# Reshaping a minibinder against an actinomycete effector-binding domain

The target was an effector-binding domain-containing protein from Actinomycetes, possibly just one domain of it.

Target sequence: MNAQITTKQTDSLTIAGLTATAPDASRRSTGAVVQSLFGQVIDHMEAAGADRTTPIAHYVPDPDTPEVHITAGYAVPNGSVPGLEPHTLPPTQVASTIHQGAMATISTAYQALATWATANNRQHPLTSPTWREHYLEATGPDNSPWLVELQLELP

Starting minibinder, 81 residues: SEEEIAKLSPEGLVAAARSALDFFIEEMKNRGGEVDKEEAKRLSRRFKALLKAAAKNKKAYGEVKYYYIFFLRLSPFYEDN

The site combined the target's helix carrying Tyr110, Gln111 and Ala114, the strand residues Trp131 and Leu152, and three loop-rich stretches: Asp24 to Arg28, Pro61 to Val68 and Gln123 to Pro129. The binder met it mainly through its fourth helix, with some contact from its second.

All structures here were predicted, and the effect of each change was judged from the computed interface rather than measured. Each trial began from the parent sequence, the best design up to that point.

## Trial 1

R18N/R73S ranked far lower than the starting design. Binder Arg18 had hydrogen-bonded to the backbone of target Thr118, while Arg73 had lain against the target's Tyr110 and Trp131 and formed a salt bridge with its Glu133. The shorter replacements probably lacked that reach, but the variant could not be placed reliably.

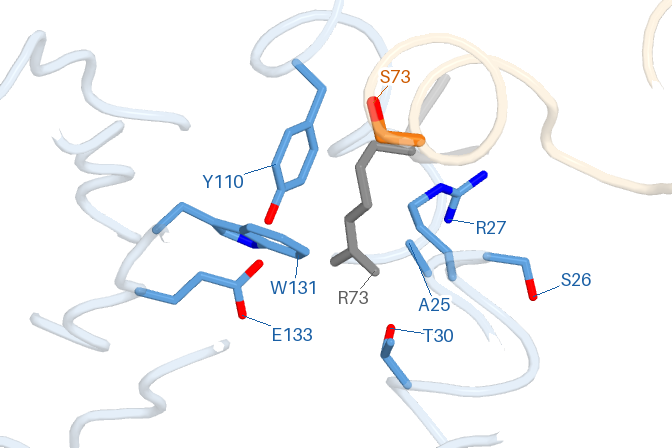
R73S, with the old side chain gray, the new one orange, and target residues including Tyr110, Trp131 and Glu133 blue. Each close-up shows one of several predicted models, with close polar atoms joined by dashes; the text follows the consensus of the predictions, so the two can differ.

## Trial 2

R18Q/E63R/L72F/R73Q also ranked far lower, with no dependable pose. Both arginines were replaced again, along with binder Glu63, which had touched target Pro125, and binder Leu72, which had rested on target Ala25 and Ser26. Glutamine's polar amide may have suited the aromatic surface beside binder position 73 poorly.

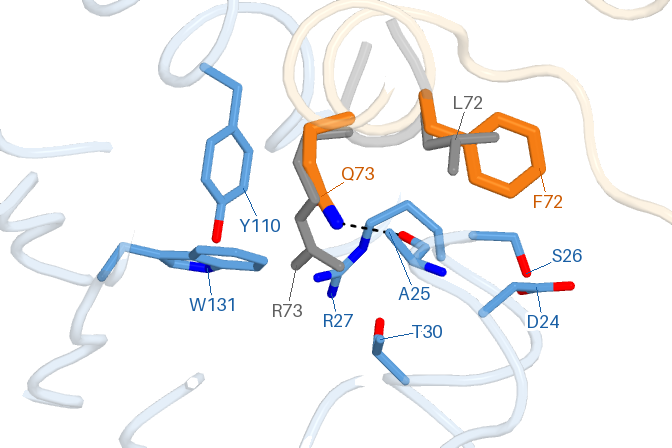
R73Q/L72F beside target Ala25, Ser26, Tyr110 and Trp131.

## Trial 3

With K29R/Y61D/F70L/L74N, the design ranked far lower. Binder Phe70 had reached target Leu113, Ala114 and Leu152, whereas leucine reached only Ala114. Binder Asp61 lost tyrosine's contact with target Asp64, and Arg29 made no lasting contact. Binder Asn74 added hydrogen bonds to the target backbone, which apparently could not offset the lost packing.

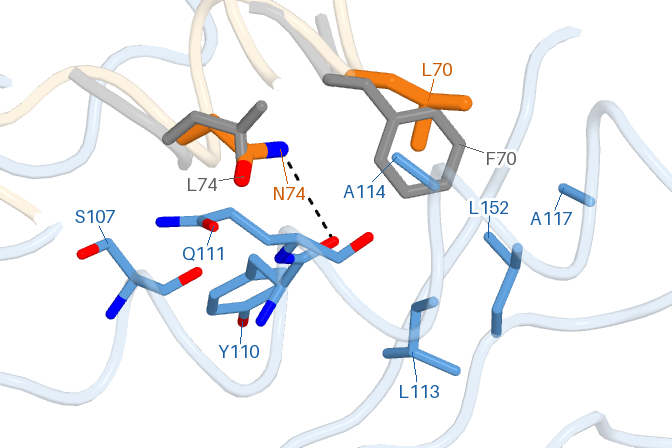
L74N/F70L near target Tyr110, Gln111, Ala114 and Leu152.

## Trial 4

G33N/E39L/F77D ranked higher and became the parent sequence. None of these positions had engaged the target consistently. In the binder's loops, Asn33 now hydrogen-bonded to target Gln111, and Asp77 to the backbone of target Arg28, whose positive charge suits an acidic neighbor. Leu39, in the binder's third helix, stayed uninvolved, so the loop swaps seemed the likelier contributors.

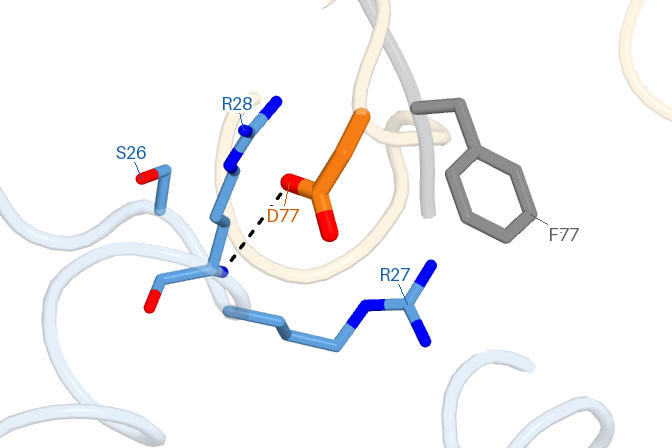
F77D beside target Ser26, Arg27 and Arg28.

## Trial 5

E63M/K65G/D77Y ranked lower than the new parent sequence. Binder Gly65 lost lysine's hydrogen bonds to the backbone of target Asp62 and Thr65, and glycine also tends to destabilize helices. Binder Tyr77 gave up target Arg28. Either loss could have mattered, while position 63 only grazed the target before and after.

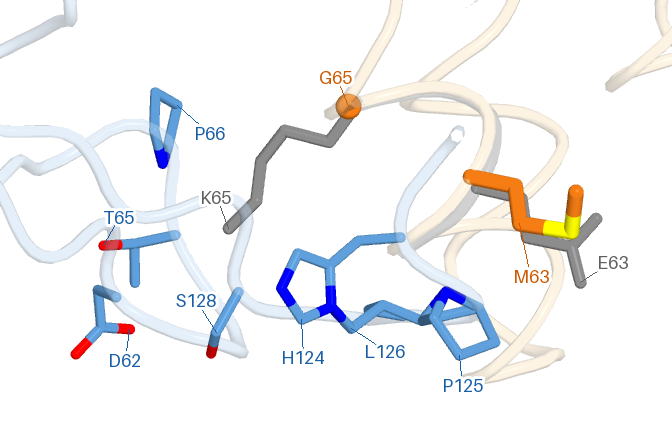
K65G/E63M with target Asp62, Thr65, Pro125 and Leu126.

## Trial 6

The swaps K58Y/E63S/I69M/R73H ranked far lower and left the binder's placement uncertain. Binder positions 58 and 63 had been peripheral, but Ile69 had nestled among the target's Ala25, Pro61, Pro129 and Trp131. Changing it together with Arg73, one helical turn away, probably disturbed their shared fit around that tryptophan.

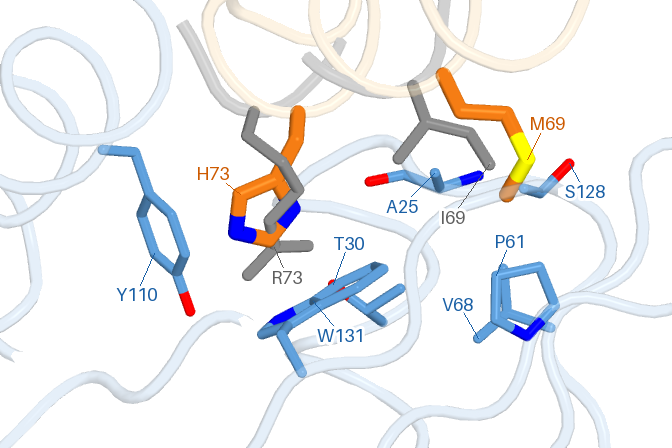
R73H/I69M near target Ala25, Pro61, Tyr110 and Trp131.

## Trial 7

I69M/L72S/R73N/N81Y likewise ranked far lower. Binder Asn81 had made no regular contact, whereas the other three original residues had all touched target Ala25. Small, polar serine and asparagine would cover less of this surface, although no trustworthy pose emerged to confirm that.

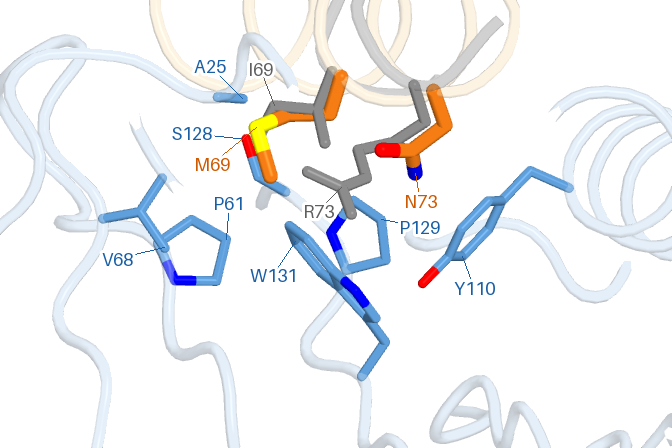
R73N/I69M with target Ala25, Tyr110, Pro129 and Trp131.

## Trial 8

Combining K65H/L72E/L74H/N81W gave a design that ranked far lower and could not be positioned with confidence. Binder Lys65 had bonded to the target backbone, and binder Leu74 had leaned on target Tyr110 and Gln111. Turning two interface leucines polar may have been costly, since polar groups must shed water to be buried.

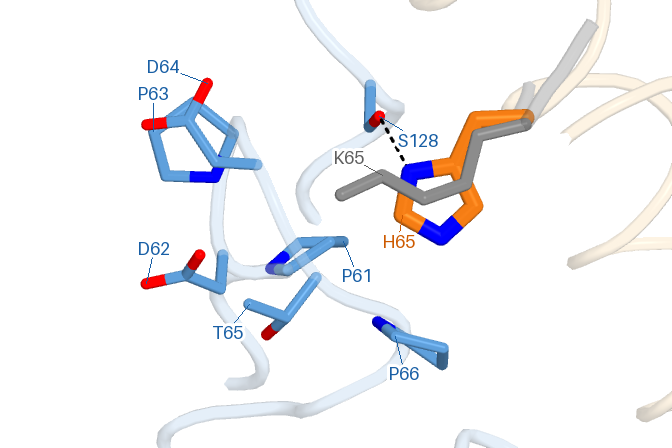
K65H beside target Asp62, Thr65 and Pro66.

## Trial 9

K65S/L74I ranked higher, and both swaps entered the parent sequence. Binder Ser65 traded lysine's hydrogen bonds for packing against target Thr65 and Pro66. Binder Ile74 stayed against target Tyr110 and Gln111, and its backbone now hydrogen-bonded to the latter.

The binder also shifted, bringing its Met28, Leu51 and Tyr61 onto target Gln111, Pro66 and Thr65, respectively, while giving up contacts with target Asp64 and Pro129. The smaller serine may have allowed a closer approach, but neither swap was tested alone.

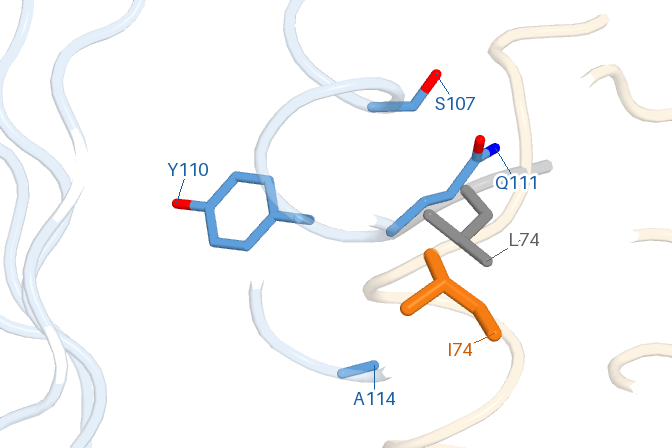
L74I among target Ser107, Tyr110, Gln111 and Ala114.

## Trial 10

S65N/Y66Q/F70R/S75E ranked lower. Binder Asn65 hydrogen-bonded to target Ser128, Gln66 kept a bond to the backbone of target His124, and Arg70 and the Glu75 backbone gained polar contacts. However, the binder moved, and its Leu51, Tyr61 and residue 65 all left target Pro66. That loss, or a charge beside nonpolar target Ala114, may have outweighed the new bonds.

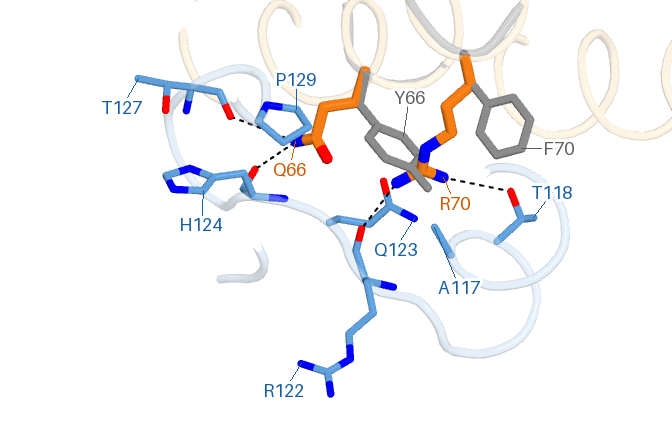
Y66Q/F70R near target Thr118, Arg122 and His124, with the old binder laid onto the new pose.

## Trial 11

Y67Q/F70A/R73K/I74A ranked far lower, yielding no reliable arrangement. The original binder residues had covered target Tyr110, Ala114, Leu126 and Trp131. Two alanines removed much of the hydrophobic bulk available for this, and keeping a positive charge at binder position 73 did not rescue the combination.

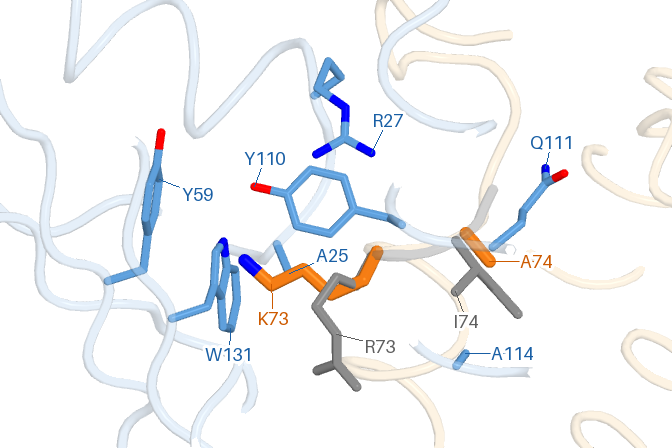
R73K/I74A near target Tyr110, Gln111 and Trp131, with the variant laid onto the earlier design's pose.

## Trial 12

After M28N/S65R/L72K/S75Y, the binder ranked far lower. Its Arg65 bonded to the backbone of target Asp62 and Thr65, as lysine once had, and the pose shifted, taking binder Leu51 and Tyr61 off target Pro66. Binder Asn28 merely brushed target Gln111, and Lys72 lost target Asp24, though the Tyr75 backbone bonded to target Arg27. Lost packing around the proline was again a plausible cause.

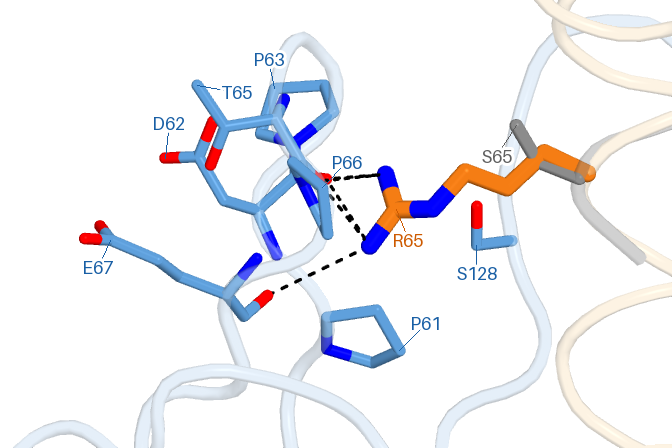
S65R beside target Asp62, Thr65 and Pro66, with the old binder laid onto the new pose.

## Trial 13

The pair R73M/E79D ranked far lower. Binder Met73 kept the backbone bond to target Arg27 and the contacts with target Tyr110 and Trp131, but missed target Leu152. Binder Asp79 lost a glancing contact with target Arg28, and Tyr67 left target Leu126. With some packing gained elsewhere, these modest changes did not fully explain so large a drop.

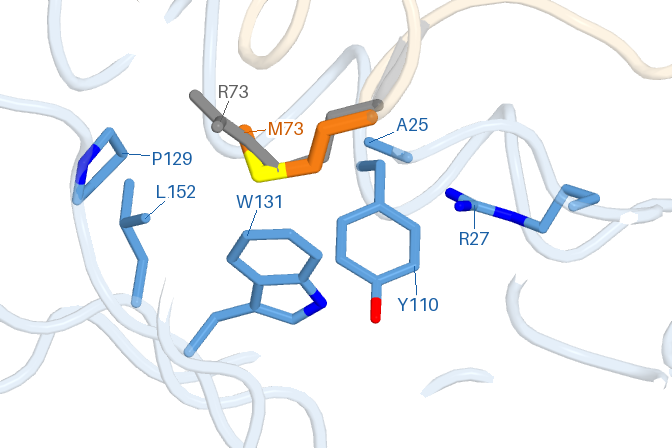
R73M among target Arg27, Tyr110, Trp131 and Leu152.

## Trial 14

L72M/S75Y ranked about level with the parent sequence and was not kept. Binder Met72 still lay on target Ala25 and Ser26 and added a backbone bond to target Arg27, while Tyr75 remained marginal. Elsewhere, new contacts came alongside the loss of binder Ile69's contact with target Trp131. Methionine seemed an adequate nonpolar stand-in for leucine.

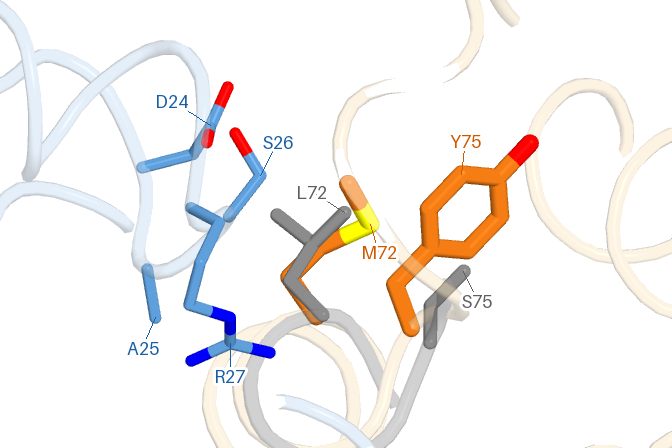
L72M/S75Y beside target Asp24, Ala25, Ser26 and Arg27.

## Trial 15

Y66R/L72N/R73D/E79L ranked far lower, and its pose was too uncertain to read. Binder Tyr66 had lain along the target loop from His124 to Ser128, and binder Arg73 against target Tyr110, Trp131 and Leu152. A short, charged aspartate was probably a poor match for that largely hydrophobic patch.

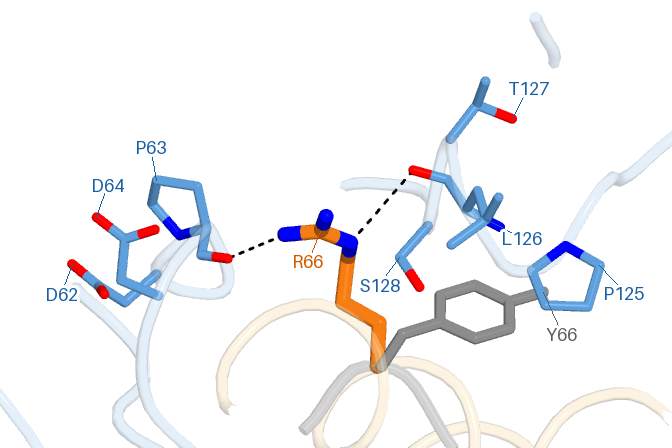
Y66R near target Asp62, Leu126, Thr127 and Ser128.

## Trial 16

M28N/Y66Q/Y67L/R73M ranked higher and was carried forward. Binder Asn28 hydrogen-bonded to target Gln111, and Gln66 to the backbone of target Asp62. Binder Gln66 and Leu67 both met target Thr127, and Met73 this time reached target Leu152 as well as Tyr110 and Trp131. The binder's second helix gained contacts through Arg18, Leu21 and Ile25, while its Ile74 lost the backbone bond to target Gln111.

M28N, Y66Q and R73M had each appeared in lower-ranking designs, which suggested that their value depended on the accompanying swaps. None could be credited alone.

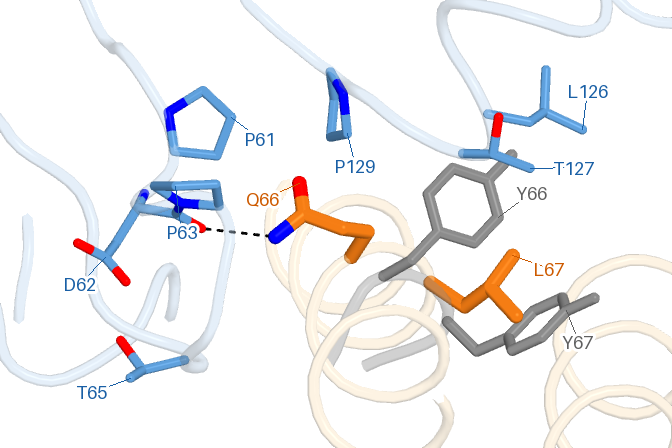
Y66Q/Y67L with target Asp62, Leu126, Thr127 and Pro129.

## What this target wants from a binder

The best design came from trial 16 and ranked far higher than the start, with a confidently predicted interface. It carried M28N/G33N/E39L/K65S/Y66Q/Y67L/R73M/L74I/F77D.

Final sequence: SEEEIAKLSPEGLVAAARSALDFFIEENKNRGNEVDKELAKRLSRRFKALLKAAAKNKKAYGEVSQLYIFFLMISPDYEDN

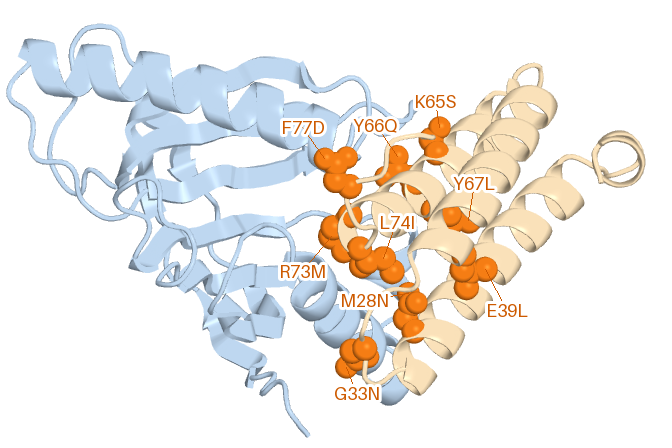
The final complex, with the target pale blue, the binder pale orange and side chains that differ from the start as orange spheres.

The predictions favor a hydrophobic face on the binder's fourth helix: branched Ile69 against target Pro61 and Trp131, aromatic Phe70 against target Ala114 and Leu152, leucine or methionine at 72 against target Ala25 and Ser26, and an aliphatic residue at 74 against target Tyr110. Binder position 73 appears to need a long side chain that packs across target Tyr110, Trp131 and Leu152. Arginine served, as did methionine in one of two settings.

Around this core, they favor serine at binder position 65, with Leu51 and Tyr61 joining it on target Pro66, and Gln66 and Leu67 together beside target Thr127. They also favor asparagines at binder positions 28 and 33 near target Gln111, and an acid at 77 facing target Arg28.

They disfavor short or neutral polar residues at binder position 73, polar residues at 72 and 74, loss of the ring at 70, and shifts away from target Pro66. Because every trial combined swaps, these preferences remain inferences, and any gain in affinity is only predicted.